# Fitting a nanobody to a Hanseniaspora adaptor protein

How does a binder grip a surface where leucines and aromatic rings lie among charged side chains? Nonpolar groups gain from being covered, while polar groups give up water when buried and need partners in return. This site, on late endosomal/lysosomal adaptor and MAPK and MTOR activator 5 from Hanseniaspora, presents both demands to a 118-residue nanobody.

Target sequence: MSVDLQQIDLTKLIPHAIGHIAFDENKKIVNCSGIGIERSKNLEEIDQLNDIEVEDNFALIEQGPVKIYIYRNEGQTVAVYSYTGN

Starting nanobody: QVQLQESGGGLVQAGGSLRLSCAASGTSSRIFIMGWYRQAPGKEREFVATIFSPSEPQYADSVKGRFTISRDNAKNTVYLQMNSLKPEDTAVYYCAVIIDPLTSSAYWGQGTQVTVSS

Co-folded model of the target and the binder:
């Protein structure tokens, strides 16, 4: 089953979103946008995202001025990068 | 199937307060994002506040410090407490949600009017 890169309506609902990466249980990229395009090429970044434990399907991590909102369900992960500006 | 029910709008004098509510029904899934957006006449719809599951809020600069978003995950309900209201806050306020960012688009409410008189 192929997965098209489909633009989710992120910029209208997630303020300051600067990119995302979605990947499956085998760490294969499903789609990506913004800074996620370059970051998805870094296998260590994908491994680190996959290793984050979620509670009730969600986690938040911070990397300096960037917050990463993680959703995981049925083996698939979405990481949304949001710039806080501070 | 997924339905959003908004309430709490109305007419208020500048400096006053209102609390908006929006209940999402038709899903047993936890909702990834819930938020509020507004549209004044002749302007584009703009972001007001969003809150990620379980409780991580974000605000537009124009409302930061005056508005507070919160959510009740057991009821799939999002709230917007609006304090220190100004005439420029006058708009139709829309509730929006994303349930599952992998498979769903945004669901939008029909809007509730907030009017702030001077």
């Amino acid at each position: 089953m192929s997965v098209d890169l489909q633009q989710i309506d992120l910029t209208k609902l997630i303020p300051h979103a600067i990119g995302h990466i979605a990947f499956d249980e085998n760490k294969k990229i499903v789609n990506c946008s913004g800074i996620g395009i370059e970051r998805s090429k870094n296998l260590e970044e994908i491994d680190q995202l996959n290793d984050i434990e979620v509670e009730d399907n969600f986690a938040l991590i911070e990397q300096g001025p960037v917050k990463i909102y993680i959703y995981r369900n049925e083996g698939q992960t979405v990481a949304v990068y949001s710039y806080t500006g501070n | 199937q997924v339905q959003l029910q908004e309430s709490g709008g109305g007419l208020v004098q500048a400096g006053g307060s209102l609390r908006l509510s929006c209940a999402a029904s038709g899903t047993s899934s936890r909702i990834f994002i819930m938020g509020w957006y507004r549209q004044a006449p002749g302007k584009e719809r703009e972001f007001v506040a969003t809150i990620f599951s379980p409780s991580e809020p974000q605000y537009a600069d124009s409302v930061k410090g005056r508005f507070t978003i919160s959510r009740d995950n057991a009821k799939n309900t999002v709230y917007l407490q609006m304090n220190s209201l100004k005439p420029e806050d006058t708009a139709v306020y829309y509730c929006a949600v994303i349930i599952d960012p992998l498979t769903s688009s945004a669901y939008w409410g029909q809007g509730t009017q907030v009017t702030v008189s001077s």

All structures and outcomes here come from a structure prediction model, not from measurement, and real binding may differ. Numbering is sequential along each chain rather than following an antibody scheme. Every substitution is made in the binder, and each trial is compared with the template, the best design so far.

## Trial 1: Leu102Arg

The Leu102Arg variant is predicted to be about as able to bind the target as the template. Leu102, in the binder's CDR3 loop, rests against target Tyr71, Gln76 and Val78. Arginine loses Val78 but adds a salt bridge to target Glu74 and a hydrogen bond to the backbone of target Asn73. The polar gains may simply offset the nonpolar loss. Leucine stays.

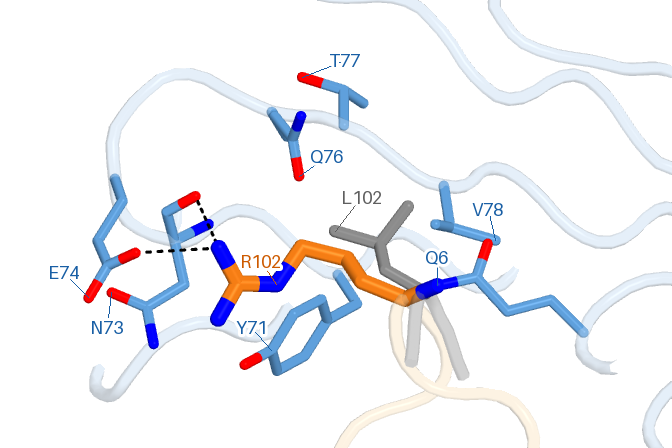
Leu102Arg near target Tyr71, Asn73, Glu74 and Gln76, with the old side chain gray, the new one orange and target residues blue. Only one of the repeated predictions is pictured each time, with dashes for its possible hydrogen bonds; the discussion ignores those that don't recur across predictions.

## Trial 2: Ala106Ser

After Ala106Ser, predicted binding remains comparable. This CDR3 position trades contact with target Leu13 for a hydrogen bond to target Asp9. Elsewhere, binder Glu56 loses its salt bridge to target Lys67. The new hydrogen bond brings no net gain, and alanine is retained.

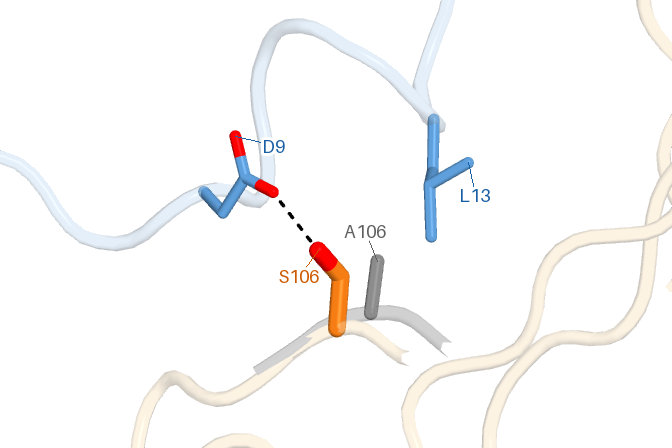
Ala106Ser with target Asp9 and Leu13.

## Trial 3: Leu102Phe

Following Leu102Phe, the modelled complex shows roughly unchanged binding. A ring could plausibly cover target Tyr71 and Val78 as leucine does, but the model cannot place this variant reliably, so the tie is uncertain and unexplained. The template is unchanged.

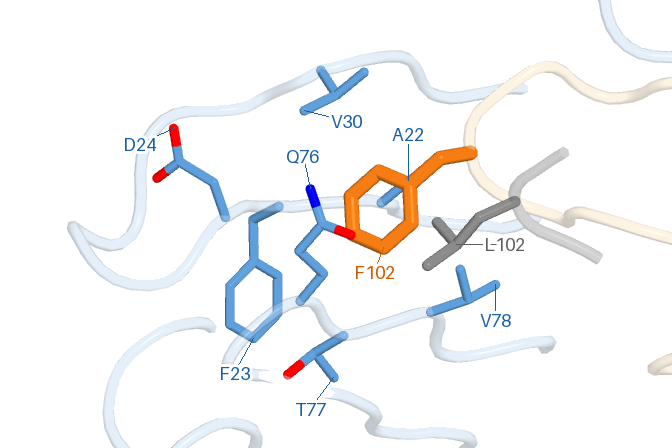
Leu102Phe with target Gln76, Thr77 and Val78.

## Trial 4: Pro54Asn

Pro54Asn is predicted to render the binder far more potent at binding the target. Both residues touch target Phe58 from CDR2, so the differences lie nearby. Binder Ser53 now hydrogen-bonds to the backbone of target Asp56, and binder Glu56 reaches target Phe58. Binder Gln58 gains a hydrogen bond to target Lys67, while the Glu56 salt bridge disappears.

Proline restricts the backbone, and removing it may let the loop settle against the target. This variant becomes the template.

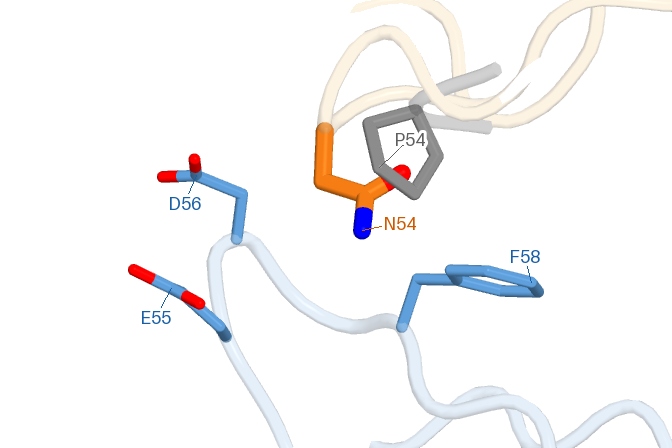
Pro54Asn with target Glu55, Asp56 and Phe58.

## Trial 5: Pro101Met

Against the target, the Pro101Met variant is expected to perform far worse than the template. Pro101, in CDR3, lies against target Leu10 and Tyr71. The variant has no trustworthy pose, but methionine is also nonpolar, which suggests that proline's compact shape or backbone constraint matters here. Proline stays.

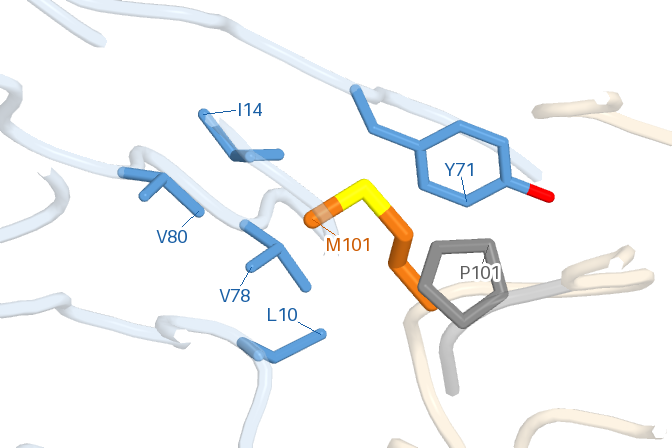
Pro101Met with target Leu10, Tyr71 and Val78.

## Trial 6: Phe32Leu

For predicted binding, Phe32Leu is strongly detrimental. In the template, this CDR1 ring spans target Leu10, Phe58 and Tyr71. Leucine is smaller and lacks a flat face, so it may cover this aromatic patch poorly, though the variant's placement is uncertain. Phenylalanine is retained.

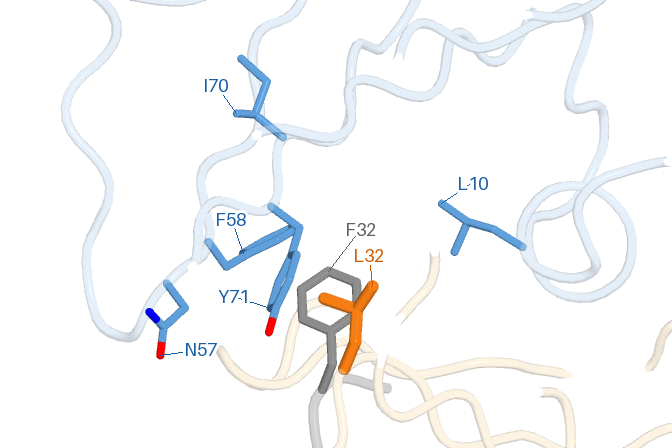
Phe32Leu with target Leu10, Phe58 and Tyr71.

## Trial 7: Arg30Lys, Phe52Met, Pro101Phe and Leu102Phe

The variant carrying Arg30Lys, Phe52Met, Pro101Phe and Leu102Phe is predicted to be much less able to bind. In the template, CDR1's Arg30 forms a salt bridge with target Asp56, and CDR2's Phe52 meets target Ile14, Phe58 and Tyr69. Lysine preserves the charge, but CDR2 loses a ring and CDR3 gains bulk beside target Tyr71. No reliable pose emerges, and no single substitution can be blamed. None is kept.

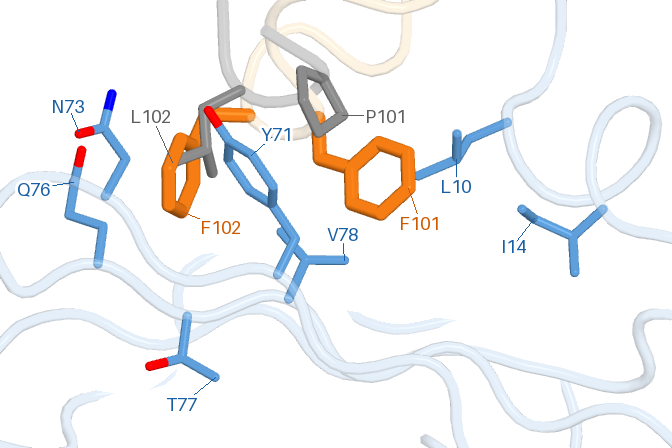
Leu102Phe and Pro101Phe with target Leu10, Tyr71, Gln76 and Val78.

## Trial 8: Phe32Tyr, Ser53Val, Ile98Gly and Pro101Phe

After Phe32Tyr, Ser53Val, Ile98Gly and Pro101Phe, predicted binding deteriorates sharply. Valine lacks the hydroxyl of Ser53, the partner of the target Asp56 backbone. Glycine removes a CDR3 side chain that touches target Asp9, Leu10 and Leu13, while the other changes add bulk near target Tyr71. Any of these could contribute, and the model leaves the arrangement unresolved. The template stands.

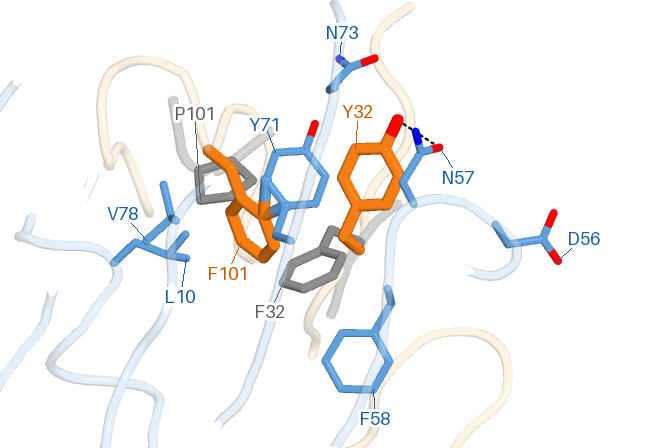
Phe32Tyr and Pro101Phe with target Leu10, Phe58 and Tyr71.

## Trial 9: Phe32Thr

Following Phe32Thr, the modelled complex shows severely impaired binding. Threonine is short and partly polar, an unlikely cover for target Leu10, Phe58 and Tyr71. Its position is uncertain, but together with the leucine result this suggests a need for a broad ring. Phe32 stays.

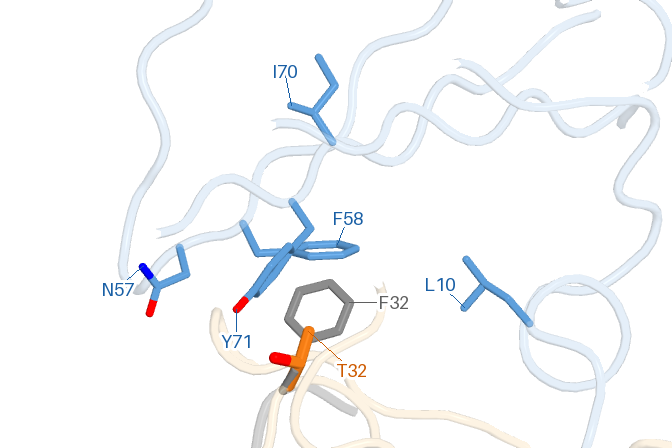
Phe32Thr with target Leu10, Phe58 and Tyr71.

## Trial 10: Phe52Leu

Phe52Leu is expected to render the binder far less potent at binding. The original ring contacts target Ile14, Phe58 and Tyr69. Leucine keeps the nonpolar character, so reach or aromatic shape is probably what is missing, although no dependable pose confirms this. The substitution is dropped.

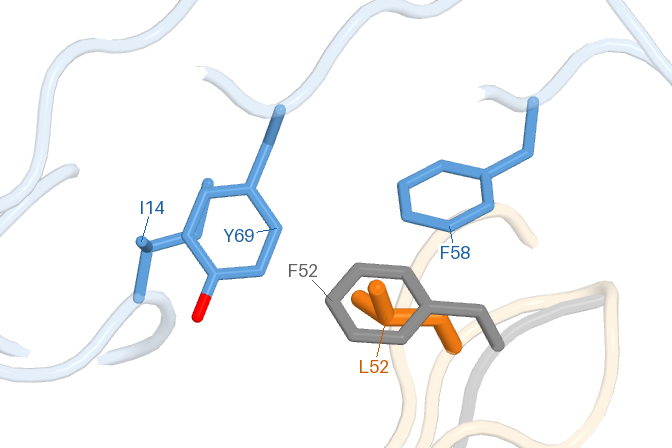
Phe52Leu with target Ile14, Phe58 and Tyr69.

## Trial 11: Phe32His, Phe52Leu, Ile98Tyr and Asp100Glu

The variant with Phe32His, Phe52Leu, Ile98Tyr and Asp100Glu performs far worse than the template in the prediction. Histidine makes the CDR1 ring polar, tyrosine adds bulk beside target Leu10 and Leu13, and glutamate lengthens a CDR3 residue that hydrogen-bonds to target Tyr71. The pose is unreliable. Because Phe52Leu is damaging alone, this trial says little about the others, and none is carried forward.

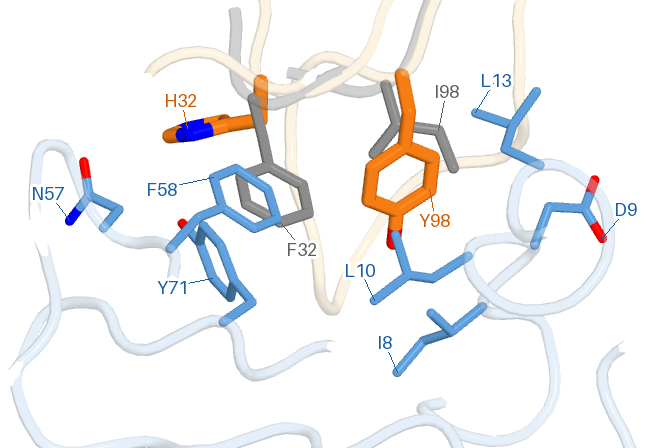
Phe32His and Ile98Tyr with target Leu10, Leu13, Phe58 and Tyr71.

## Trial 12: Phe52Thr

For modelled binding, Phe52Thr is highly detrimental. The variant cannot be positioned with confidence, but threonine, like leucine, is presumably too small to replace the ring against target Phe58 and Tyr69. Phe52 remains.

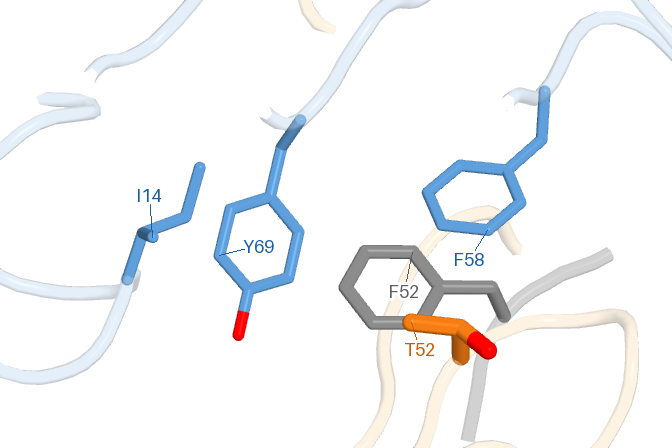
Phe52Thr with target Ile14, Phe58 and Tyr69.

## Trial 13: Ala106Thr

The Ala106Thr variant is predicted to be better able to bind the target. In the current template, Ala106 touches target Asp9 and hydrogen-bonds to it through the binder backbone. Threonine keeps that bond, adds another to Asp9 and reaches target Leu13.

Its hydroxyl and methyl groups appear to serve the charged and nonpolar neighbours at once. Serine reached Asp9 but not Leu13, though on an earlier template. Thr106 is carried forward.

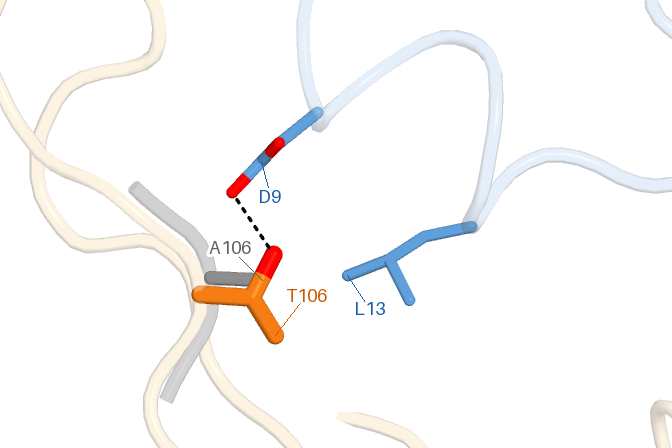
Ala106Thr with target Asp9 and Leu13.

## Trial 14: Thr50Ser

After Thr50Ser, computed binding deteriorates greatly. Thr50, in CDR2, only grazes target Leu13, whereas serine contacts it and hydrogen-bonds to its backbone. However, binder Tyr37 shifts its hydrogen bond from the backbone of target Leu13 to that of Lys12. Binder Ile33 also loses target Leu10, and binder Gln58 loses its bond to target Lys67.

A local gain thus seems to come at the cost of the wider fit. Threonine stays.

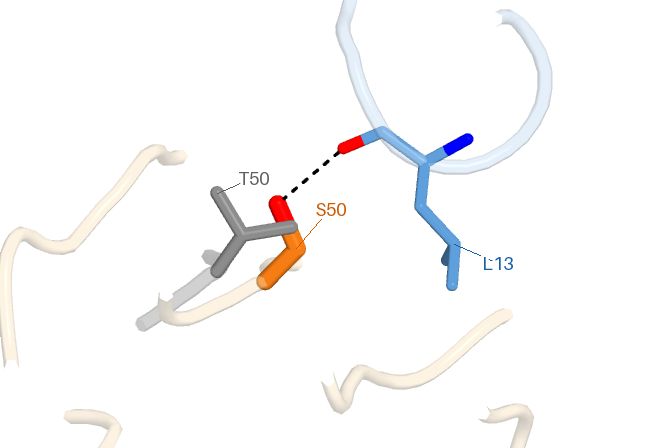
Thr50Ser with target Leu13.

## Trial 15: Arg30His, Ile33Leu, Ile98Asn and Leu102Arg

Following Arg30His, Ile33Leu, Ile98Asn and Leu102Arg, the modelled complex shows improved binding. In CDR1, His30 gives up the salt bridge to target Asp56, and Leu33 keeps target Leu13 but loses Leu10. In CDR3, Asn98 keeps target Leu10 while losing Asp9 and Leu13. Arg102 hydrogen-bonds to target Tyr71 and Gln76 and forms a salt bridge with target Glu74. It leaves target Val78, which binder Pro101 now touches.

That polar network is a tempting explanation, but Leu102Arg alone was neutral on the starting design, so credit belongs to the combination. It becomes the template.

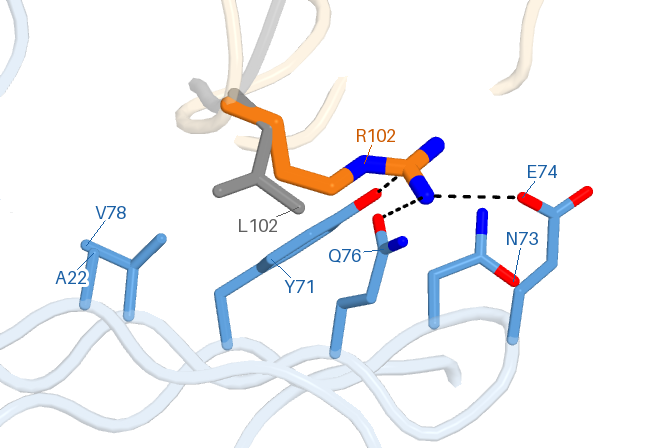
Leu102Arg with target Tyr71, Asn73, Glu74 and Gln76.

## Trial 16: Asp100Leu, Pro101Gly, Arg102Pro and Ser105Ala

Together, Asp100Leu, Pro101Gly, Arg102Pro and Ser105Ala are predicted to render the binder much less potent at binding. They remove the CDR3 side chains that bond to target Tyr71, Glu74 and Gln76, along with the ring lying against target Leu10 and Val78. Ser105 has only marginal contact with target Asp9. The loop may also change shape, but the pose is uncertain and the effects cannot be separated. None is adopted.

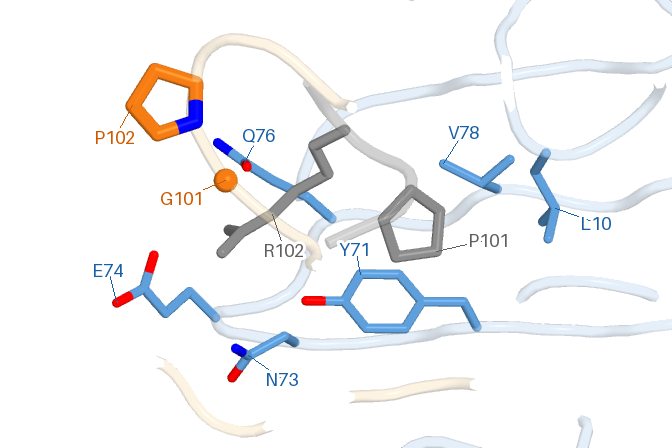
Arg102Pro and Pro101Gly, overlaid on the earlier design's pose, with target Leu10, Tyr71, Glu74 and Gln76.

## The resulting design

The best design comes from trial 15 and carries Arg30His, Ile33Leu, Pro54Asn, Ile98Asn, Leu102Arg and Ala106Thr. It is predicted to bind far better than the starting nanobody, and its interface is modelled with confidence.

Final sequence: QVQLQESGGGLVQAGGSLRLSCAASGTSSHIFLMGWYRQAPGKEREFVATIFSNSEPQYADSVKGRFTISRDNAKNTVYLQMNSLKPEDTAVYYCAVNIDPRTSSTYWGQGTQVTVSS

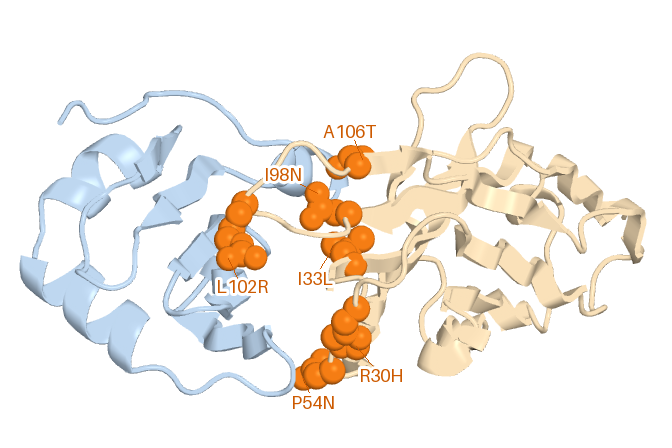
The whole final complex, with the target pale blue, the binder pale orange and side chains that differ from the start as orange spheres.

## What this target wants from a binder

The predictions favor phenylalanine at binder positions 32 and 52, covering target Leu10, Phe58, Tyr69 and Tyr71, with a compact proline at 101 beside them. Binder Leu33, Tyr37 and Trp108 surround target Leu13, and binder Phe47 meets target Pro15.

Around this nonpolar core, they favor well-placed polar groups. Asparagine at binder position 54 accompanies a hydrogen bond from Ser53 to the target backbone, and threonine at 106 suits both target Asp9 and Leu13. Binder Asp100 and Arg102 engage target Tyr71, with the arginine also reaching target Glu74, although its benefit appears only in combination.

They disfavor smaller, nonaromatic side chains at binder positions 32 and 52, methionine at 101, serine at 50 and stripping CDR3 of its polar contacts. A new hydrogen bond or salt bridge does not by itself ensure better predicted binding, so each is best judged alongside what the rest of the interface gives up.